Designing a minibinder against a bacterial VWA domain-containing protein

The target is a bacterial VWA domain-containing protein, possibly just one domain of it: MATVDVLIAVDVEGAMSSQSLQNNVYLMDTNKFFGSYQEGQSELITKLRQGDRIIWSVSPIDPGTNVSISGFTGQAVGVNVTPTQNSDGSWTSLFSEAPPSPGTAIQYSVNLSFEGAQMSFDPFLVLAS

The site consists mostly of strands, with hydrophobic side chains bordered by polar and acidic ones. All structures here are computer models, and every outcome is predicted from them rather than measured.

The starting binder has 63 residues and three helices: EHKFIRVLYVIREHLVRVGLIPEDDPEFDALIEEARREFPPPVGPEDVPGFARLVRRFLRRLR

Backbone model:
Amino acid sequence: MATVDVLIAVDVEGAMSSQSLQNNVYLMDTNKFFGSYQEGQSELITKLRQGDRIIWSVSPIDPGTNVSISGFTGQAVGVNVTPTQNSDGSWTSLFSEAPPSPGTAIQYSVNLSFEGAQMSFDPFLVLAS
Amino acid sequence: EHKFIRVLYVIREHLVRVGLIPEDDPEFDALIEEARREFPPPVGPEDVPGFARLVRRFLRRLR
């Protein structure tokens, strides 16, 4: 079993002013992925094995701004992951390799909440062989 | 300061927290200085692909 940490860094001011997460969310995981969210092209694909633990952490890039993960939805939720919130605001789940097949990307949605607004983006999980 | 530098500060804090770099990592300091040269304020259109390439290069060197 391994732990895979996913960082979600958010430009809250940019997201609020543009009404979009496009180029306002930066994603990284401990499998050395890094990228910015672009609508219609998910840059975050997290590779996992059965029984791995995934931890999602969200942080704003500017002091005095706030962002939190309000929840998870999508096809993988309740099947491959059942995210629960930790006391520090991060979220965690064990990963189940239940269908689909290894190598297939499994989509989920991360729901973000920041002062008076909610927005979401749709990353992927991939079962590593 | 360009927002990419602020993203790097968040990345540093995270990498330290998960134990991948030390708090005072000189290689990360060098990354910040390189990013300041490449993305000086004030800036025109954001070069997100260029920033992502710079960060991915750093990450590939971590174990």

Its first helix lies across target Leu7, Tyr26, Met28 and Ile61, while its third covers target Phe34. Below, swapped residues always belong to the binder, and their contact partners to the target.

The first candidate combines p.Val7Asn, p.Val10Ala and p.Phe51Tyr. Val7 touches target Tyr26 and Ile61, Val10 touches Leu7 and Ile61, and Phe51 meets Tyr26 and Phe34. Predicted affinity falls sharply. Asn7 loses Ile61 and Ala10 hardly reaches the target, while Tyr51 keeps both partners, suggesting that the first helix has lost useful hydrophobic contact.

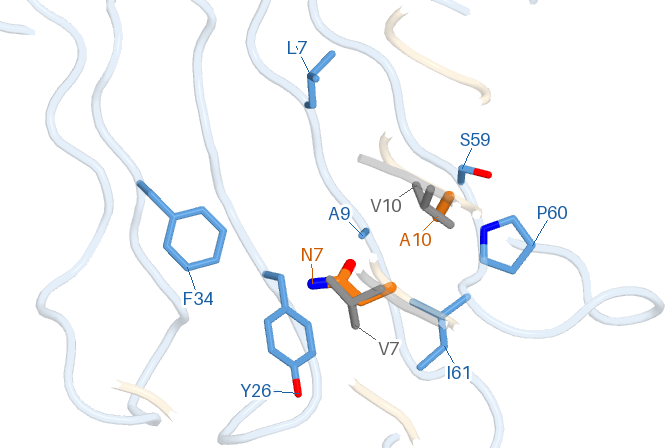
Swaps p.Val10Ala and p.Val7Asn near target Leu7, Tyr26 and Ile61, with old side chains gray, new ones orange and target residues blue. The close-ups each come from a single predicted structure, whose polar contacts are dashed; the text follows the consensus of the predictions, so the two can differ.

Next come p.Ile11Met, p.Val18Tyr and p.Ala52Met. Ile11 rests against target Met28 and Phe34, Val18 against Asp5, and Ala52 against Phe34. Predicted binding is about unchanged, so the start remains the running best. The binder shifts, both methionines miss Phe34, and Tyr18 adds a possibly compensating hydrogen bond to target Ser57.

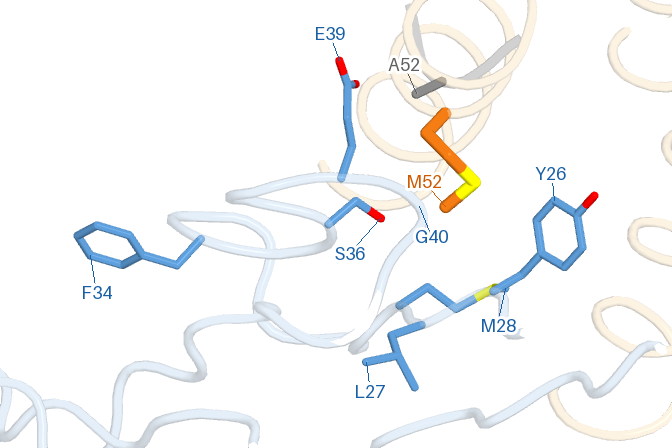
Swap p.Ala52Met near target Tyr26, Met28 and Phe34.

The swaps p.Glu13Arg and p.His14Phe alter the first helix, where Glu13 has no steady partner and His14 touches target Leu7 and Met28. This candidate comes out ahead in the prediction and becomes the running best. Phe14 keeps those partners and adds Asp5, Val6 and Thr30, whereas Arg13 only grazes Pro60. The larger, nonpolar ring probably suits this patch, though neither swap is tested alone.

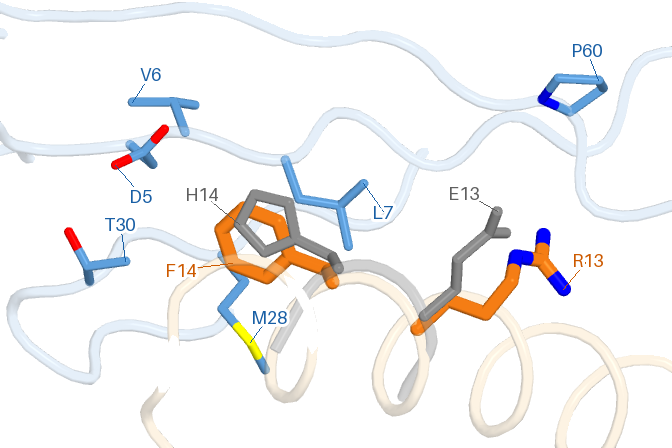
Swaps p.His14Phe and p.Glu13Arg with target Leu7, Met28 and Pro60.

Another candidate pairs p.Phe14Tyr, on that patch, with p.Leu59Arg, replacing a third-helix leucine that touches target Met28, Lys32 and Phe34. Predicted binding is much weaker. Tyr14 retains only Asp5 and Leu7, and Arg59 loses Phe34 while bonding to the Thr30 backbone. Either polar group may sit poorly near target Met28.

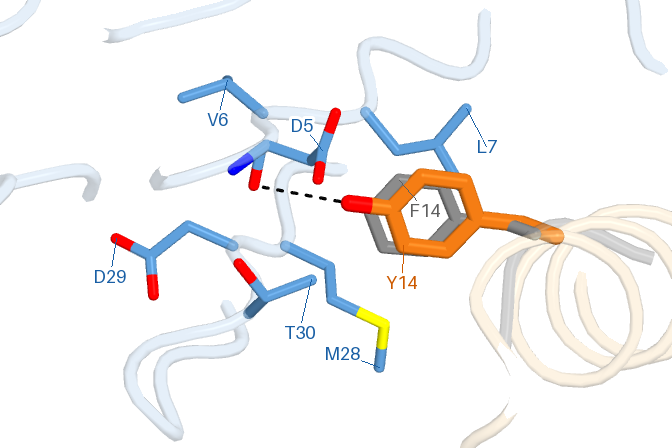
Swap p.Phe14Tyr beside target Asp5, Leu7 and Met28.

With p.Arg6Leu and p.Arg17Lys, two arginines change: Arg6 touches target Ile61 and forms a salt bridge with Asp62, and Arg17 brushes Ser57. Predicted affinity holds level, and neither swap is kept. Leu6 retains Ile61, and a new salt bridge from Lys17 to target Asp88 may offset the lost one.

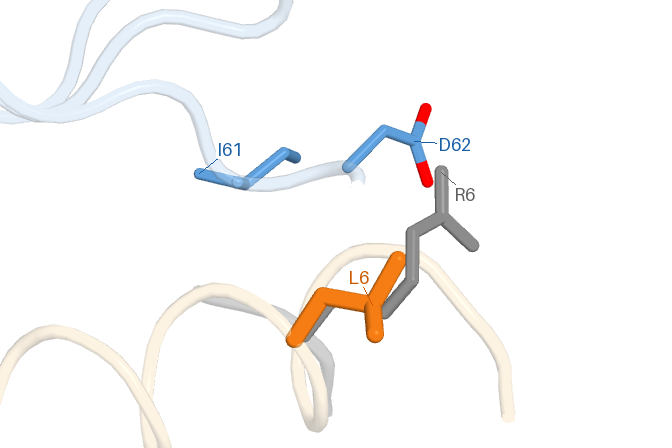
Swap p.Arg6Leu beside target Ile61 and Asp62.

The pair p.Phe14Trp and p.Phe51Ile replaces one ring on the target's Leu7 and Met28 patch and another against its Tyr26 and Phe34. The prediction is roughly a tie, leaving the running best in place. Trp14 keeps all of Phe14's partners and adds Asp29, while Ile51 has no lasting contact. Position 14 seems to accept a larger aromatic, although a gain there could mask a loss at 51.

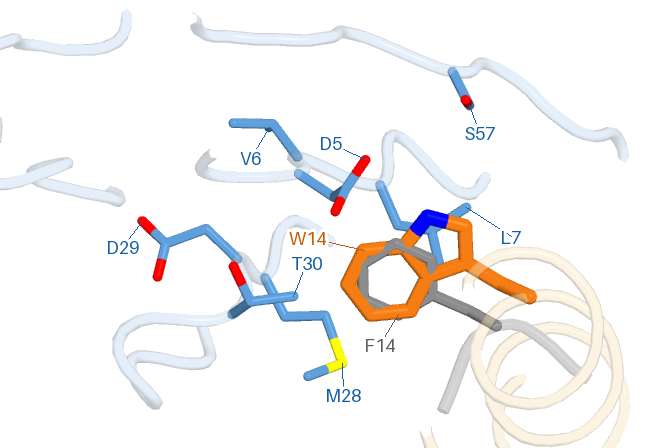
Swap p.Phe14Trp among target Leu7, Met28 and Asp29.

A further candidate carries p.Phe14Val, p.Val48Thr and p.Arg56Gln. Phe14 covers its patch, Val48 skims target Tyr26 and Ser36, and Arg56 hydrogen-bonds to the Phe34 backbone. It comes out far behind in the prediction. Thr48 bonds to target Gln38 and Gln56 keeps the backbone bond, but Val14 reaches only Leu7 and Met28, so the missing ring is a likely cause.

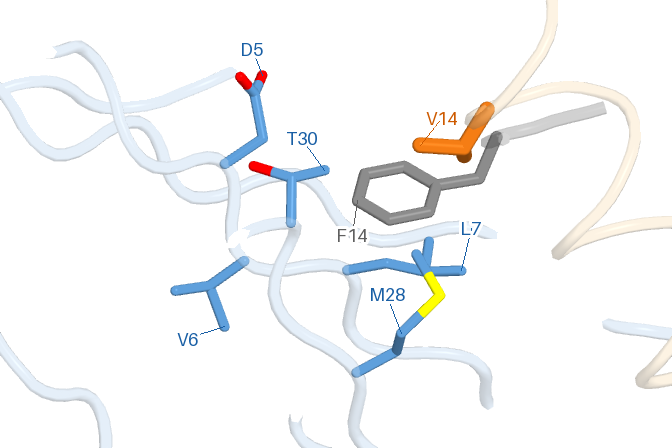
Swap p.Phe14Val near target Val6, Leu7 and Met28.

In p.Phe14Ile with p.Val55Phe, the same ring changes along with a valine resting on target Phe34. Predicted affinity falls steeply. Phe55 adds Met28, but Ile14 touches Leu7 alone. Hydrophobicity without a broad, flat shape may be insufficient at 14, though bulk at 55 could also hurt.

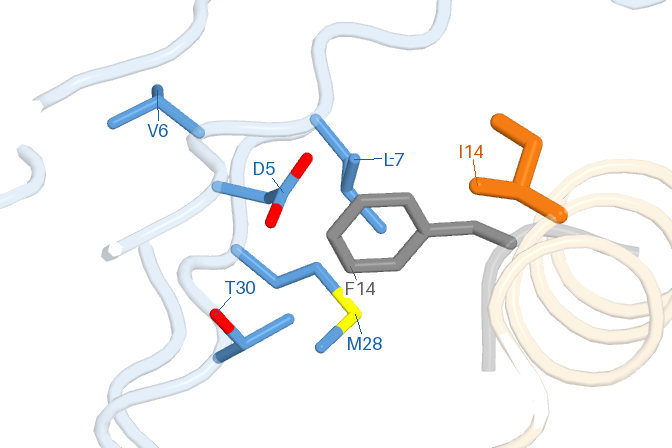
Swap p.Phe14Ile near target Leu7, Met28 and Thr30.

Next are p.Glu27Asp, at a second-helix position without steady contact, and p.Val48Ile, where valine only skims target Tyr26 and Ser36. Predicted affinity rises, and both swaps join the running best. Asp27 still has no partner, while Ile48 reaches target Asn23. That extra reach is a plausible but unisolated cause.

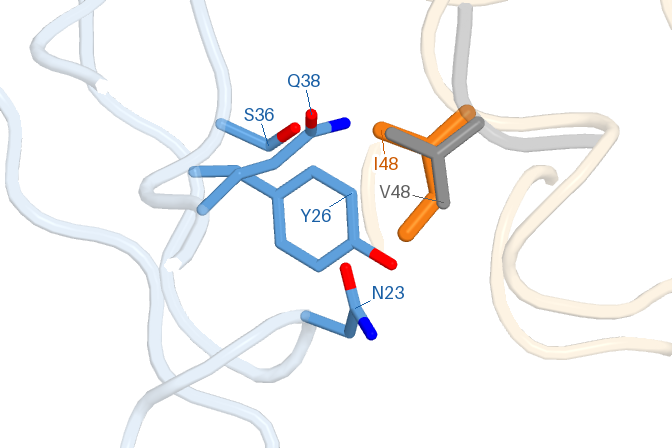
Swap p.Val48Ile with target Asn23, Tyr26 and Ser36.

The following candidate makes p.Val7Glu, p.Ala52Ser and p.Arg56Met. Val7 touches target Tyr26 and Ile61, Ala52 and Arg56 both meet Phe34, and Arg56 also pairs with Glu43. Predicted binding is weaker. Glu7 trades Tyr26 for Tyr37, Ser52 and Met56 leave Phe34, and the salt bridge disappears. Poorer coverage of target Tyr26 and Phe34 may be responsible.

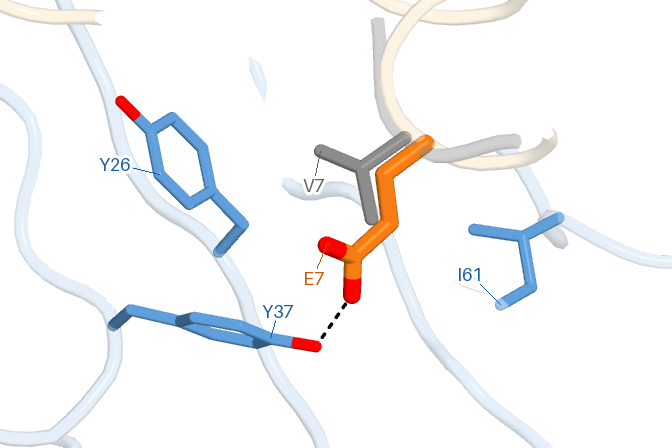
Swap p.Val7Glu beside target Tyr26, Tyr37 and Ile61.

Then p.Phe14Tyr is combined with p.Leu59Phe. Phe14 spans its usual patch, and Leu59 touches target Met28 and Lys32. The pair comes out behind in the prediction. Tyr14 bonds to the Asp5 backbone but gives up Val6 and Thr30, while Phe59 adds Phe33. The hydroxyl may pull the ring out of place, though Phe59 could share the blame.

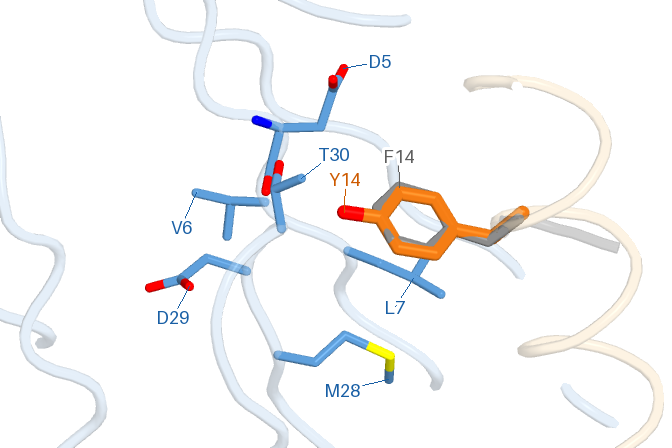
Swap p.Phe14Tyr with target Asp5, Val6 and Thr30.

Two first-helix valines change in p.Val10Ala and p.Val18Arg; the former contacts target Leu7 and Ile61, the latter Asp5. Predicted affinity falls. Arg18 gains a salt bridge to Asp5 and a hydrogen bond to Ser57, but Ala10 loses Leu7. New polar links apparently fail to replace that hydrophobic contact.

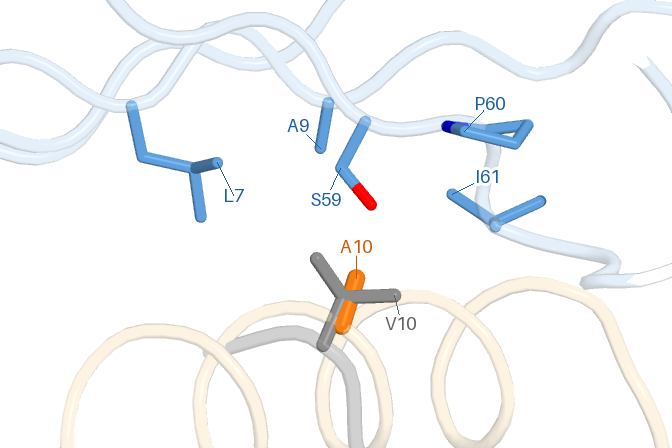
Swap p.Val10Ala near target Leu7 and Ile61.

The swaps p.His2Asn, p.Asp24Gly and p.Glu38Arg affect two loop positions and one in the second helix, none in steady contact with the target. Predicted binding is stronger, and all three are carried forward. The new residues also lack partners. Elsewhere, binder Ile48 gains target Gln38 and binder Phe51 loses Phe34, among other changes, but the contacts do not explain the improvement.

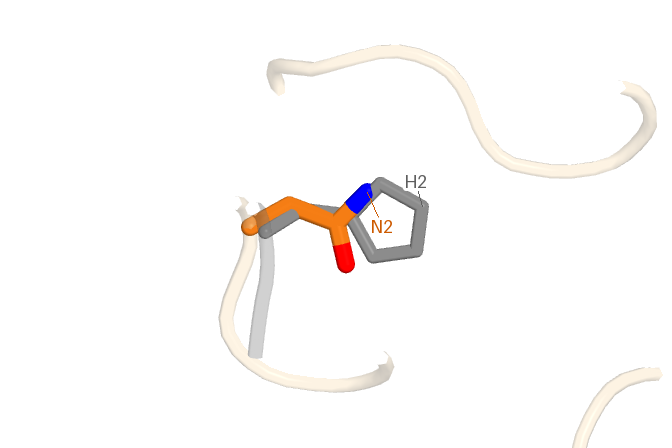
Swap p.His2Asn, with no target residue near enough to draw.

Another pairing is p.Phe14Tyr with p.Leu59Gly. Phe14 now touches target Asp5, Val6, Leu7, Met28 and Asp29, and Leu59 still meets Met28 and Lys32. A large fall in predicted affinity follows. Tyr14 keeps only Asp5, now hydrogen-bonded, and Leu7. Gly59 loses contact and may loosen its helix, so either swap could be costly.

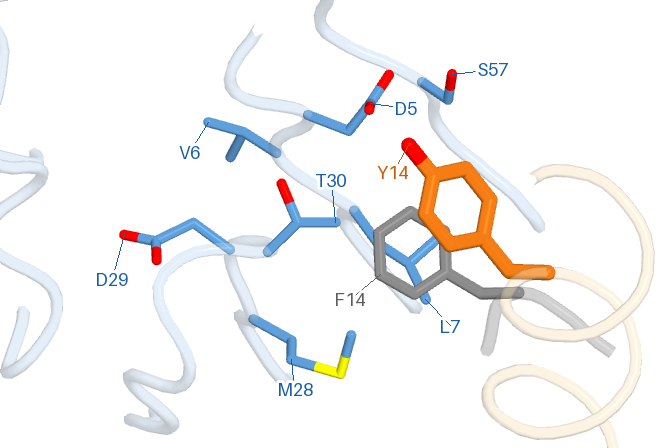
Swap p.Phe14Tyr near target Asp5, Leu7 and Asp29.

With p.Arg6Val and p.Phe14Arg, the residue against target Ile61 and Asp62 changes together with the ring over Leu7 and Met28. This candidate lands far behind in the prediction. Val6 loses the salt bridge, and Arg14 bonds to Ser57 but leaves Asp5, Val6 and Asp29. Since leucine at 6 was tolerated, charge on the hydrophobic patch seems the likelier problem.

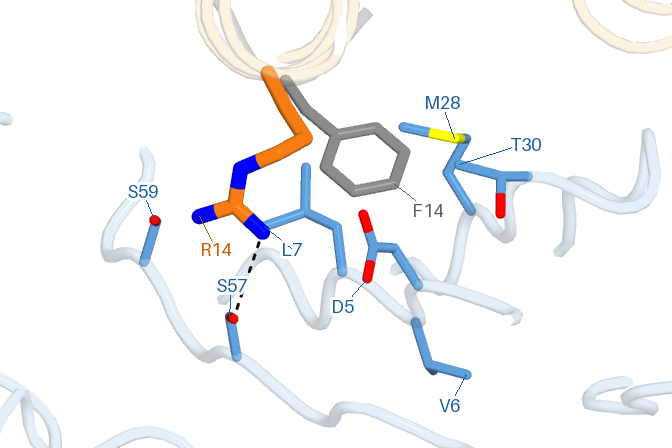
Swap p.Phe14Arg with target Leu7, Met28 and Ser57.

Three tyrosines enter through p.Val7Tyr, p.Leu15Tyr and p.Arg17Tyr. Val7 sits against target Tyr26 and Ile61, Leu15 touches Met28, and Arg17 bonds to Ser57. Predicted binding is far weaker. Tyr7 adds Ala9, Tyr15 keeps Met28 and Tyr17 bonds to Asp88, but the binder moves and its Phe14 loses Met28 and Asp29. The added bulk probably disrupts the fit.

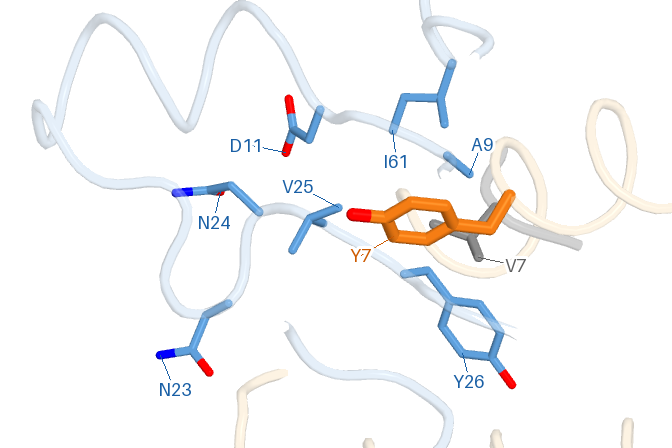
Swap p.Val7Tyr among target Ala9, Tyr26 and Ile61.

In p.Arg6Lys and p.Arg56Phe, both original residues form salt bridges, Arg6 with target Asp62 and Arg56 with Glu39. Arg56 also touches Phe34 and bonds to its backbone. Predicted affinity falls. Lys6 preserves its contacts, whereas Phe56 touches only Phe33, pointing to the lost Arg56 interactions as the probable cause.

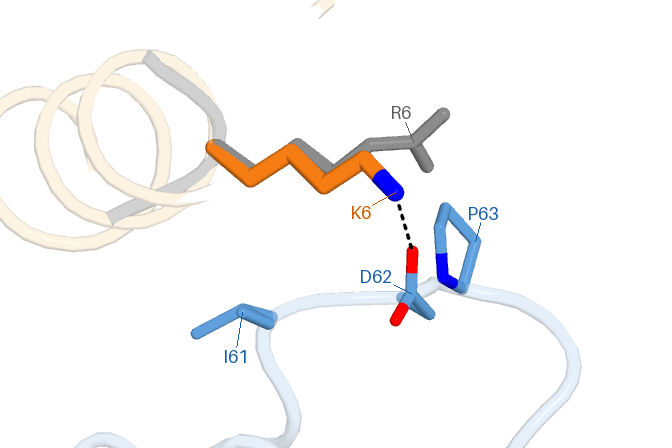
Swap p.Arg6Lys beside target Ile61, Asp62 and Pro63.

The overall best carries p.His2Asn, p.Glu13Arg, p.His14Phe, p.Asp24Gly, p.Glu27Asp, p.Glu38Arg and p.Val48Ile. It comes out far ahead of the start in the prediction, with a confidently modelled interface: ENKFIRVLYVIRRFLVRVGLIPEGDPDFDALIEEARRRFPPPVGPEDIPGFARLVRRFLRRLR

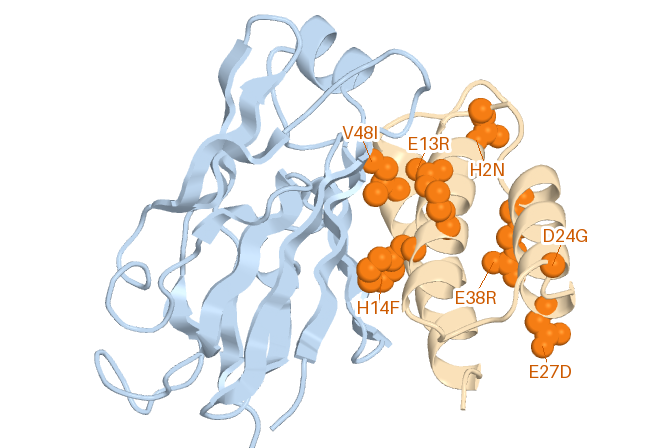
The final complex, with the target pale blue, the binder pale orange and side chains that differ from the start as orange spheres.

Because swaps always came in groups, preferences at single positions are inferences. The predictions favor a broad hydrophobic ring at binder position 14 over target Leu7 and Met28: phenylalanine, or possibly tryptophan. Candidates with valine, isoleucine, arginine or tyrosine there fall behind, although tyrosine always came with a change at Leu59. Compact valines at binder positions 7 and 10 suit the surface around target Ile61.

On the binder's third helix, the predictions favor isoleucine at 48 reaching target Asn23, arginine at 56 holding the Phe34 backbone and a nearby glutamate, and leucine at 59 against Met28 and Lys32. Binder Lys3 and Arg6 supply salt bridges to target Asp11 and Asp62, though the latter appears replaceable. The predictions disfavor polar or bulky residues at 7, a smaller side chain at 10, and giving up hydrophobic coverage for extra hydrogen bonds.